# Shaping a nanobody against an Apea-like HEPN domain protein

The target is a bacterial Apea-like HEPN domain-containing protein.

Target sequence: MTNNKMDIESIASETIGKIIFSFSQLELNINLCLQWAVNARDFHTVNPLVERLSFKSKIDALIEIIEIKFPNNPACISDFKSWHREIDKFRVKRNSFIHGRWTFLHTEQEIVNVAPGMVGPDRLKEKRYGVDDLRNDLFTLKSIANEFNRIRKKWCV

Starting nanobody, numbered sequentially along the chain: EVQLVESGGGVVQPGGSLRLSCAASGFTPIILMAYWYRQAAGIERELIASIFITGAAKYVDSVKGRFTISRDNSENTMYLQMNSLRAEDTGLYYCAALVLNSKGRIRSYWGQGTLVTVSS

In silico complex, binder last:
Amino acid sequence: MTNNKMDIESIASETIGKIIFSFSQLELNINLCLQWAVNARDFHTVNPLVERLSFKSKIDALIEIIEIKFPNNPACISDFKSWHREIDKFRVKRNSFIHGRWTFLHTEQEIVNVAPGMVGPDRLKEKRYGVDDLRNDLFTLKSIANEFNRIRKKWCV
Amino acid sequence: EVQLVESGGGVVQPGGSLRLSCAASGFTPIILMAYWYRQAAGIERELIASIFITGAAKYVDSVKGRFTISRDNSENTMYLQMNSLRAEDTGLYYCAALVLNSKGRIRSYWGQGTLVTVSS
Repeated sequence: MTNNKMDIESIASETIGKIIFSFSQLELNINLCLQWAVNARDFHTVNPLVERLSFKSKIDALIEIIEIKFPNNPACISDFKSWHREIDKFRVKRNSFIHGRWTFLHTEQEIVNVAPGMVGPDRLKEKRYGVDDLRNDLFTLKSIANEFNRIRKKWCV
Repeated sequence: EVQLVESGGGVVQPGGSLRLSCAASGFTPIILMAYWYRQAAGIERELIASIFITGAAKYVDSVKGRFTISRDNSENTMYLQMNSLRAEDTGLYYCAALVLNSKGRIRSYWGQGTLVTVSS
């Protein structure tokens, strides 16, 4: 295992960093989509409004816009709603990566994320990850981002 | 809750004019986009005009030059001035809006529709 074992802290930090970068690119693409959808001719006119929205508010707004712009296209609405469900679930996980405290259990090859204020009898605030769990999370996020690009092209959004 | 109410529909001869209004009621936060749609009998609802909070407007080709969308932000009212009306403009006209509410969320709203009949 030693020659195949990798430093779990290094791998986790790299993978979480890639998740943060990929999430940031997806948010930029969502911002651009929102600006296009409201007929903005000048990025600077709309950008202050869009950038004040939380990520949750942005993805919810996108669904409202798709419904109003494509009222006769249930397939389009369905595609965007399915995507919204997946990114909304991932958003919650991404929030825990940023706000939780990471502890590395090198012997077990496990990574623990602990929410603030964990001094209770309820241990449901702890989440355990293997390296492969984090890699799967990165893959999931990239799949969600690719799906966004695919449905935008499919429906000319 | 925001409610959109259209008015100004009616019967008009070809070549005539009508002005539709869409008033937003309640404590209305920022209206980002306003839209006019129309639906002729047996046809799906069609977007015909939109206007952004800055006053920038877009139209479909079939109404360009004849219809003007406008907004009065102080009254939370949107308008559609329809000139040179044709028989094919007959239909139910809906306003819709994207609204930024006080909770920082964007929500869509639709009016009930107002009927426009263009006939000789």

Every structure and binding effect described here is a computed prediction rather than a measurement.

## Trial 1

Is T54I+R107S predicted to make the nanobody stickier to the target? No, less sticky, so the starting design remains the incumbent, the best design so far.

Binder Thr54 in CDR2 only grazes target Thr45, and binder Arg107 in CDR3 lies at the fringe of target Glu64. The swaps remove a hydroxyl and a positive charge, and the variant has no reliable bound pose. Such faint contacts do not explain the loss.

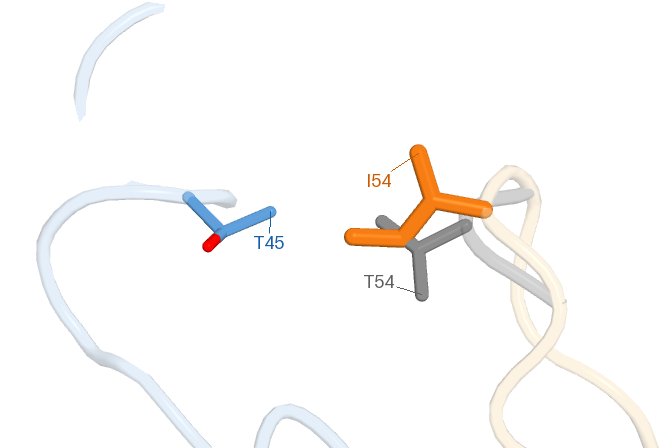
T54I near target Thr45, overlaid on the earlier pose, with the old side chain gray, the new one orange and the target blue. In every panel, a dashed line is a polar contact in that particular model; a bond that most other predictions lack is treated as absent in the text.

## Trial 2

What is the net effect of Y35N+L98K on binding? A predicted net loss.

In the incumbent, Tyr35 of CDR1 rests against target Ile68, while Leu98 of CDR3 nestles against target Glu64, Ile65 and Ile68. The variant cannot be placed with confidence. A small amide and a charged lysine probably cover the two isoleucines poorly, though neither swap is tested alone.

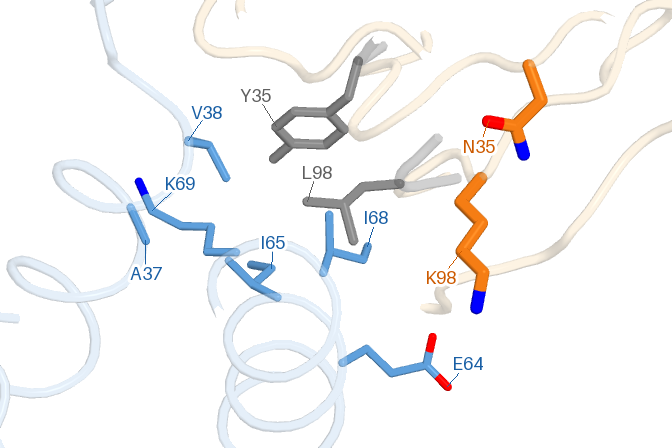
L98K and Y35N near target Val38, Glu64, Ile65 and Ile68.

## Trial 3

What does L98F+G104L do to predicted affinity? It lowers it.

Phenylalanine keeps binder position 98 hydrophobic but brings a rigid ring where leucine meets target Glu64, Ile65 and Ile68. Binder Gly104, also in CDR3, skims target Leu53 and Ser57, and leucine there adds bulk and limits backbone freedom. No dependable pose emerges, so crowding is only a possible explanation.

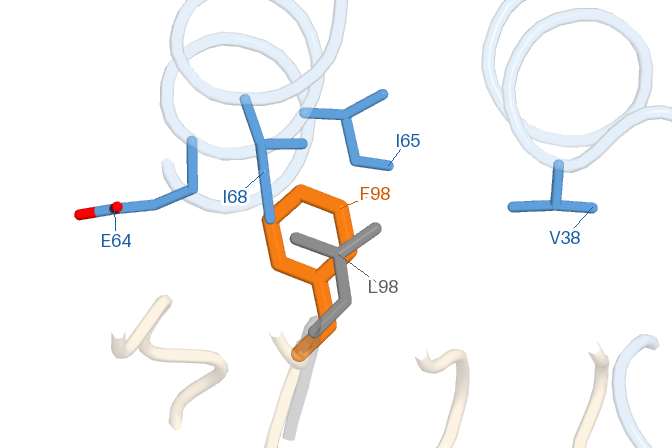
L98F with target Val38, Glu64, Ile65 and Ile68.

## Trial 4

How does M33K+T54D+K58N+S108G stack up against the incumbent? It falls behind in predicted binding.

Before the swaps, binder Met33 in CDR1 touches target Val38, and in CDR2 Thr54 brushes target Thr45 while Lys58 leans on target Asn39. Binder Ser108 in CDR3 contacts target Ile68 and hydrogen-bonds to target Glu64 through both backbone and side chain. Glycine cannot supply the side-chain bond, which may matter, but with four swaps and an uncertain pose the blame cannot be assigned.

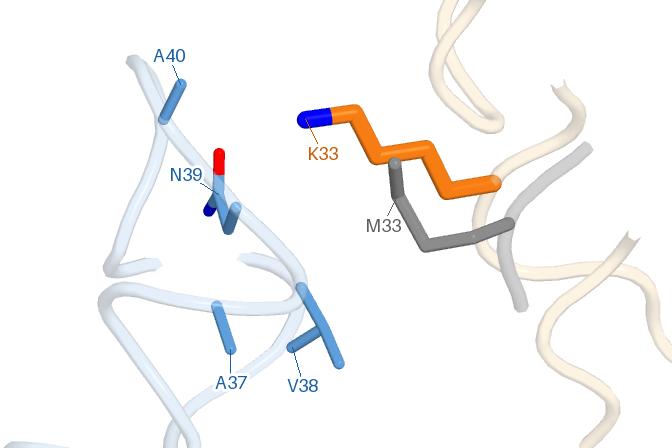
M33K beside target Ala37, Val38, Asn39 and Ala40.

## Trial 5

How does predicted affinity change with F52L+L98V? It falls.

Binder Phe52 in CDR2 lies against target Val38 and Val46, and binder Leu98 against target Glu64, Ile65 and Ile68. Both replacements are smaller and still hydrophobic. Valine may be too short to reach the isoleucines, but there is no trustworthy pose to confirm it.

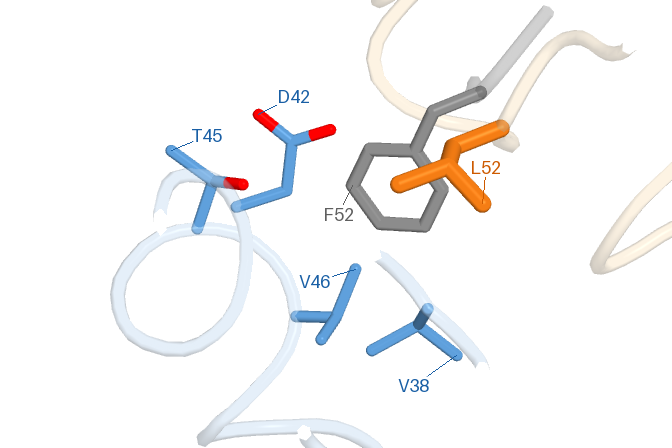
F52L near target Val38, Asp42, Thr45 and Val46.

## Trial 6

Suppose M33Q+F52A+A56Y+G104E is present: does the nanobody become a poorer binder? No, it is predicted to be a far better one, and all four swaps pass into the new incumbent.

Binder Ala56 in CDR2 has no steady partner, whereas Tyr56 lies along target Arg41 and hydrogen-bonds to it. Binder Glu104 makes a backbone hydrogen bond to target Ser57. Binder Gln33 keeps target Val38 and adds Asn39, while binder Ala52 trades target Val38 and Val46 for Asn39.

Elsewhere, binder Thr54 gains a hydrogen bond to the backbone of target Ala40, and binder Leu100 settles on target Leu49, although binder Ser108 loses its packing against target Glu64. Removing the phenyl ring may let CDR2 approach the target's Asn39 to Asp42 loop, but the credit belongs to the four swaps together.

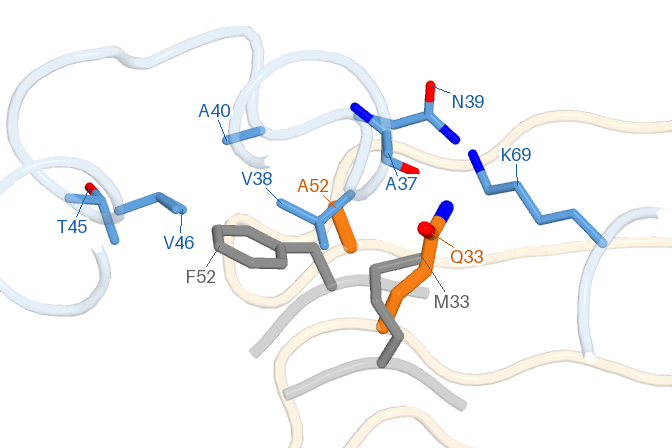
M33Q and F52A with target Val38, Asn39, Ala40 and Val46.

## Trial 7

Does L32V+Y35N+E104F+S108F make this binder stickier? No, it is predicted to be far less sticky.

Binder Leu32 in CDR1 only skirts target Val38 and Leu49, but the other positions are more engaged. The incumbent's Tyr35 covers target Ile68 and Lys69, its Glu104 has the backbone bond to target Ser57, and its Ser108 bonds twice to target Glu64. The variant finds no convincing pose. Losing the ring at 35 and replacing a small hydroxyl with a bulky ring at 108 are both plausible costs.

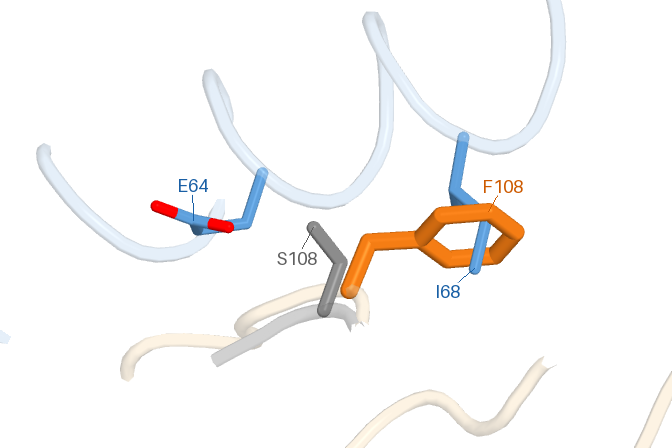
S108F overlaid on the earlier pose, beside target Glu64 and Ile68.

## Trial 8

What is the net effect on binding when the incumbent receives T54D+R105Q? A predicted net gain, and both swaps are carried forward.

Binder Thr54 hydrogen-bonds to the backbone of target Ala40. Asp54 still touches Ala40 but bonds instead to the backbones of target Arg41 and Asp42, and a carboxylate is well suited to accepting hydrogen bonds from a loop's NH groups. In CDR3, position 105 merely grazes target Ser57 with either residue.

Binder Ala52 gains contact with target Ala40, while binder Gln33 leaves target Asn39 and binder Tyr56 loses its hydrogen bond to target Arg41. The contacts point to Asp54 as the likelier contributor, but it is not isolated, and it does not rescue the combination in trial 4.

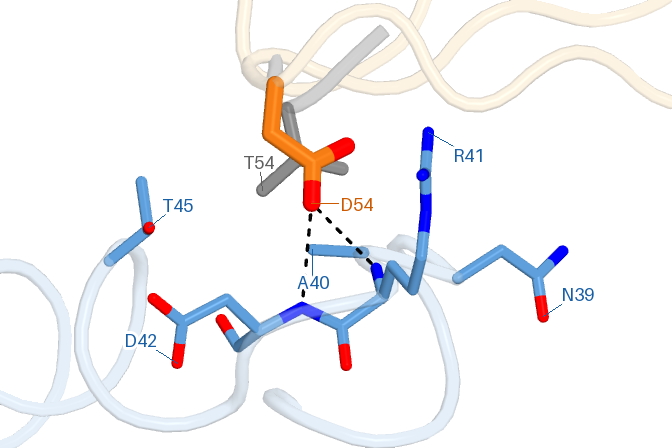
T54D beside target Ala40, Arg41, Asp42 and Thr45.

## Trial 9

What does Y35F+D54V+Y56D+Q105H do to modelled affinity? It lowers it sharply.

Binder Val54 touches target Asp42 and Thr45, but the two bonds to the loop backbone are gone. Binder Ala52 and Trp110 also lose target Ala40 and Pro71, respectively. Binder Phe35 keeps target Ile68 and adds Lys69, and binder His105 stays peripheral.

Binder Asp56 does form a salt bridge with target Arg41, and binder Gln33 gains a hydrogen bond to target Lys69. These additions apparently cannot offset the losses.

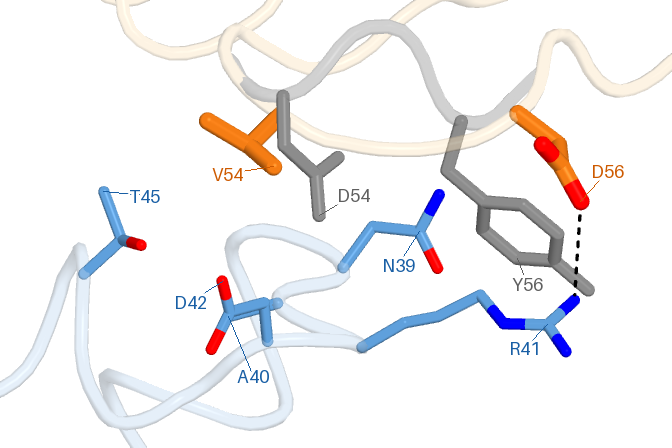
D54V and Y56D with target Ala40, Arg41, Asp42 and Thr45.

## Trial 10

How does Q33L+A52L+Y56T+S108F compare with the incumbent? It is far behind in predicted binding.

The incumbent's Gln33, Ala52 and Tyr56 rest on target Val38, Ala40 and Arg41, respectively, and its Ser108 bonds to target Glu64. Leucine at 52 may crowd the loop, threonine offers the arginine less surface, and phenylalanine lacks serine's hydroxyl. These remain inferences, since the variant's placement is unresolved.

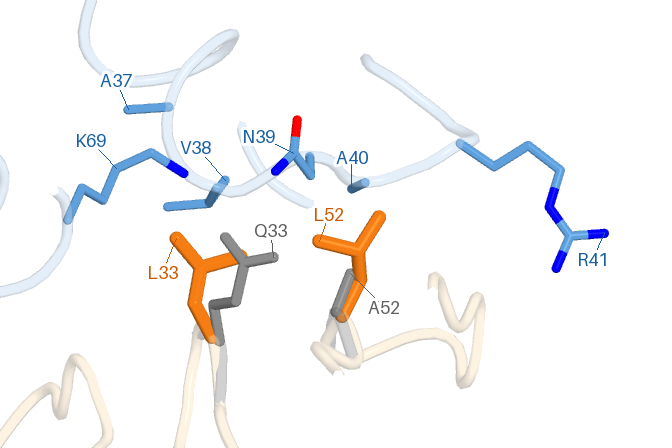
Q33L and A52L overlaid on the earlier pose, near target Val38, Asn39, Ala40 and Arg41.

## Trial 11

What change in predicted affinity follows from T28G+P29F+Q33E+K58Q? It holds about steady, and the incumbent stays.

CDR1 positions 28 and 29 make no lasting target contact before or after, and binder position 58 remains at the edge of target Asn39. Binder Glu33 keeps target Val38, hydrogen-bonds to target Asn39 and forms a salt bridge with target Lys69. Binder Tyr35 and Ala52 also gain contacts, but framework residues Tyr37 and Trp110 both come off target Pro71. The gains and losses may cancel.

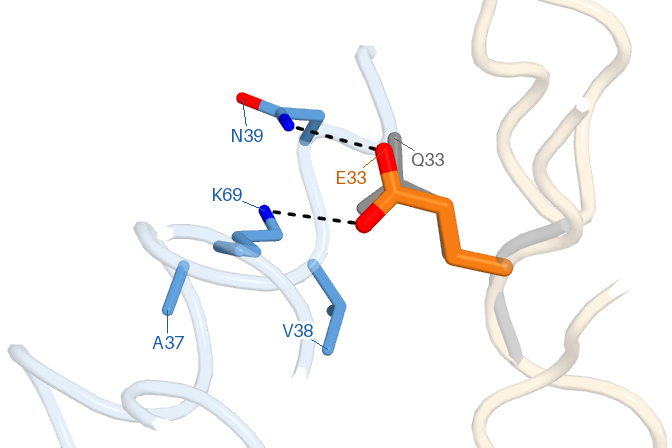
Q33E with target Ala37, Val38, Asn39 and Lys69.

## Trial 12

Suppose the incumbent carries Y56Q+L100Y: is it a poorer binder? No, it is predicted to be about as good as before, and the swaps are not kept.

In CDR3, Tyr100 preserves leucine's contact with target Leu49, hydrogen-bonds to that residue's backbone and reaches target Leu53. Binder Gln56 stays against target Arg41 and adds a hydrogen bond, while binder Ile30 and Ile53 pick up packing contacts.

However, binder Ala52 and Asp54 lose target Ala40, and Asp54 gives up its bond to the backbone of target Arg41. A looser hold on the loop may offset the additions.

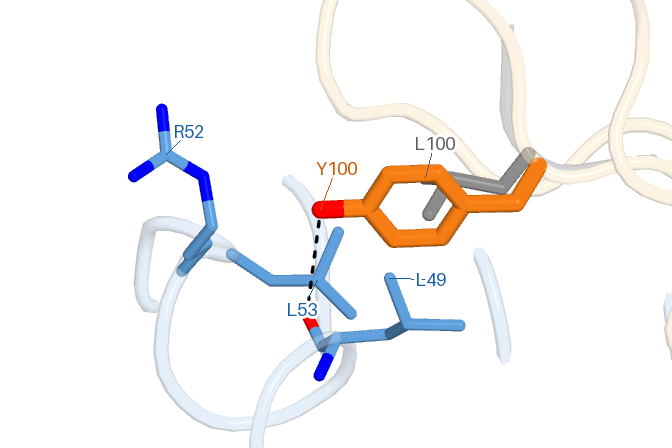
L100Y beside target Leu49, Arg52 and Leu53.

## Trial 13

Is I53Y+D54R+L100I+E104F expected to make the nanobody stickier? No, much less sticky.

In the incumbent, Asp54 grips the target's loop backbone, and Glu104 forms a salt bridge with target Arg52 alongside its backbone bond to target Ser57. Both carboxylates disappear. The other swaps enlarge binder Ile53, which brushes target Thr45, Val46 and Leu49, and reshape binder Leu100, which sits on target Leu49. No reliable pose results, but the lost acids are reasonable suspects.

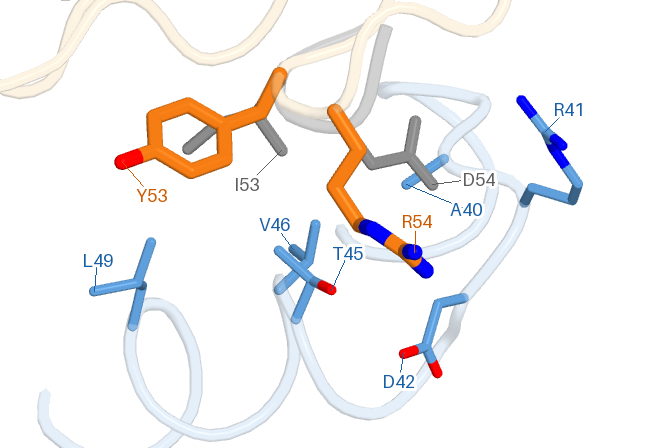
D54R and I53Y overlaid on the earlier pose, near target Arg41, Asp42, Thr45 and Leu49.

## Trial 14

What is the net effect of D54N+E104M? A large net loss in predicted binding.

Binder Asn54 is nearly the size of aspartate, yet it only skims target Ala40 and Arg41, without the backbone bonds. Binder Met104 loses target Arg52 and Ser57 and finds no steady replacement. Because both swaps roughly preserve size while removing charge, this is the clearest suggestion that at least one of the two carboxylates matters.

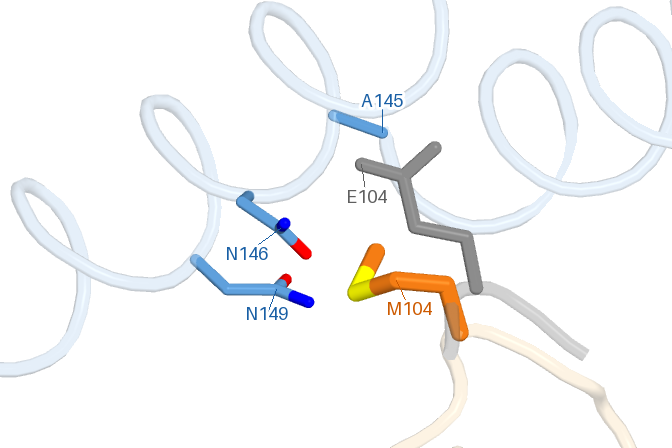
E104M with target Ala145, Asn146 and Asn149, the old binder overlaid on the variant's pose.

## Trial 15

What does L32Q+Q33M+A96L+L98Y do to computed affinity? It lowers it greatly.

The nanobody adopts a different pose. In the incumbent's CDR3, Ala96 meets target Ile68 and Leu98 meets target Ile65 and Ile68. Afterwards, binder Leu96 has no stable contact and binder Tyr98 hydrogen-bonds to target Asn47. Binder positions 32 and 33 shift from around target Val38 toward target Leu28. The larger residues at 96 and 98 may no longer fit over the isoleucines.

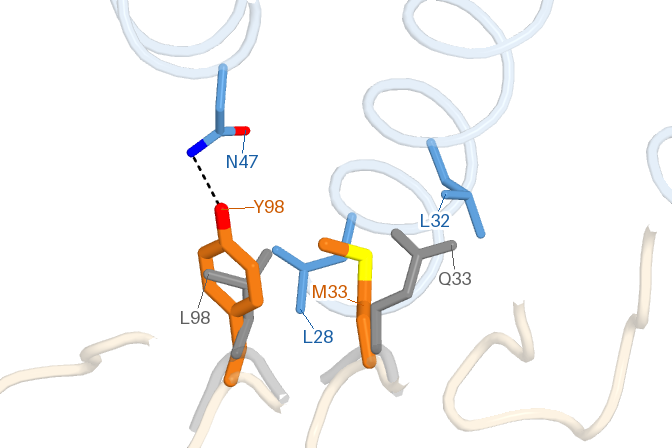
Q33M and L98Y with target Leu28, Leu32 and Asn47, the old binder overlaid on the variant's pose.

## Trial 16

How does Q33F+I53L+Y56Q+E104W stack up against the incumbent? It trails far behind in predicted binding.

Binder Trp104 spreads over target Leu49, Arg52 and Leu53 and keeps the backbone bond to target Ser57, but cannot form the salt bridge. Binder Phe33 adds target Val46 to Val38, binder Leu53 has no steady contact, and binder position 56 shifts from target Arg41 to Asp42.

Binder Ala52 and Asp54 suffer the same loop losses as in trial 12, which shares Y56Q yet comes out level. The missing charge at 104 may therefore contribute, although the swaps at 33 and 53 could too.

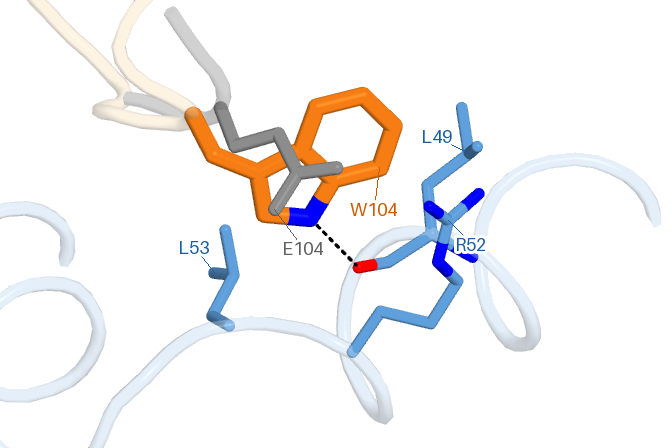
E104W beside target Leu49, Arg52 and Leu53.

## What this target wants from a binder

The best design is the one from trial 8. It carries M33Q+F52A+T54D+A56Y+G104E+R105Q and is predicted to bind far better than the start, with a confidently modelled interface.

Final sequence: EVQLVESGGGVVQPGGSLRLSCAASGFTPIILQAYWYRQAAGIERELIASIAIDGYAKYVDSVKGRFTISRDNSENTMYLQMNSLRAEDTGLYYCAALVLNSKEQIRSYWGQGTLVTVSS

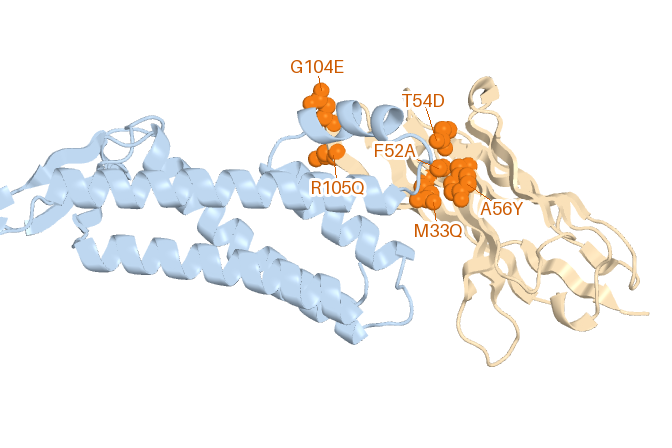
The final complex, with the target pale blue, the binder pale orange and side chains that differ from the start as orange spheres.

The predictions favor two acidic anchors on the binder: Asp54 against the backbone of target Arg41 and Asp42, and Glu104 paired with target Arg52. Near the first, they favor the combination of Gln33 on target Val38, a small Ala52 on target Ala40 and Tyr56 along target Arg41. Glu33, Gln56 and Tyr100 appear tolerated in some combinations, without a net gain.

They also favor keeping the close fit of binder Tyr35, Ala96, Leu98 and Trp110 around target Ile68, with binder Leu100 on target Leu49 and a small hydroxyl at position 108 for target Glu64. The framework takes part too, with Tyr37 bonding to the backbone of target Ile68, and Glu44 and Arg45 meeting target Asn72.

The predictions discourage replacing the two acids, adding bulk at binder positions 96 or 108, and exchanging Leu98. Since every trial combines swaps, these preferences are inferences. A new salt bridge or a broader hydrophobic contact should be weighed against the contacts it displaces.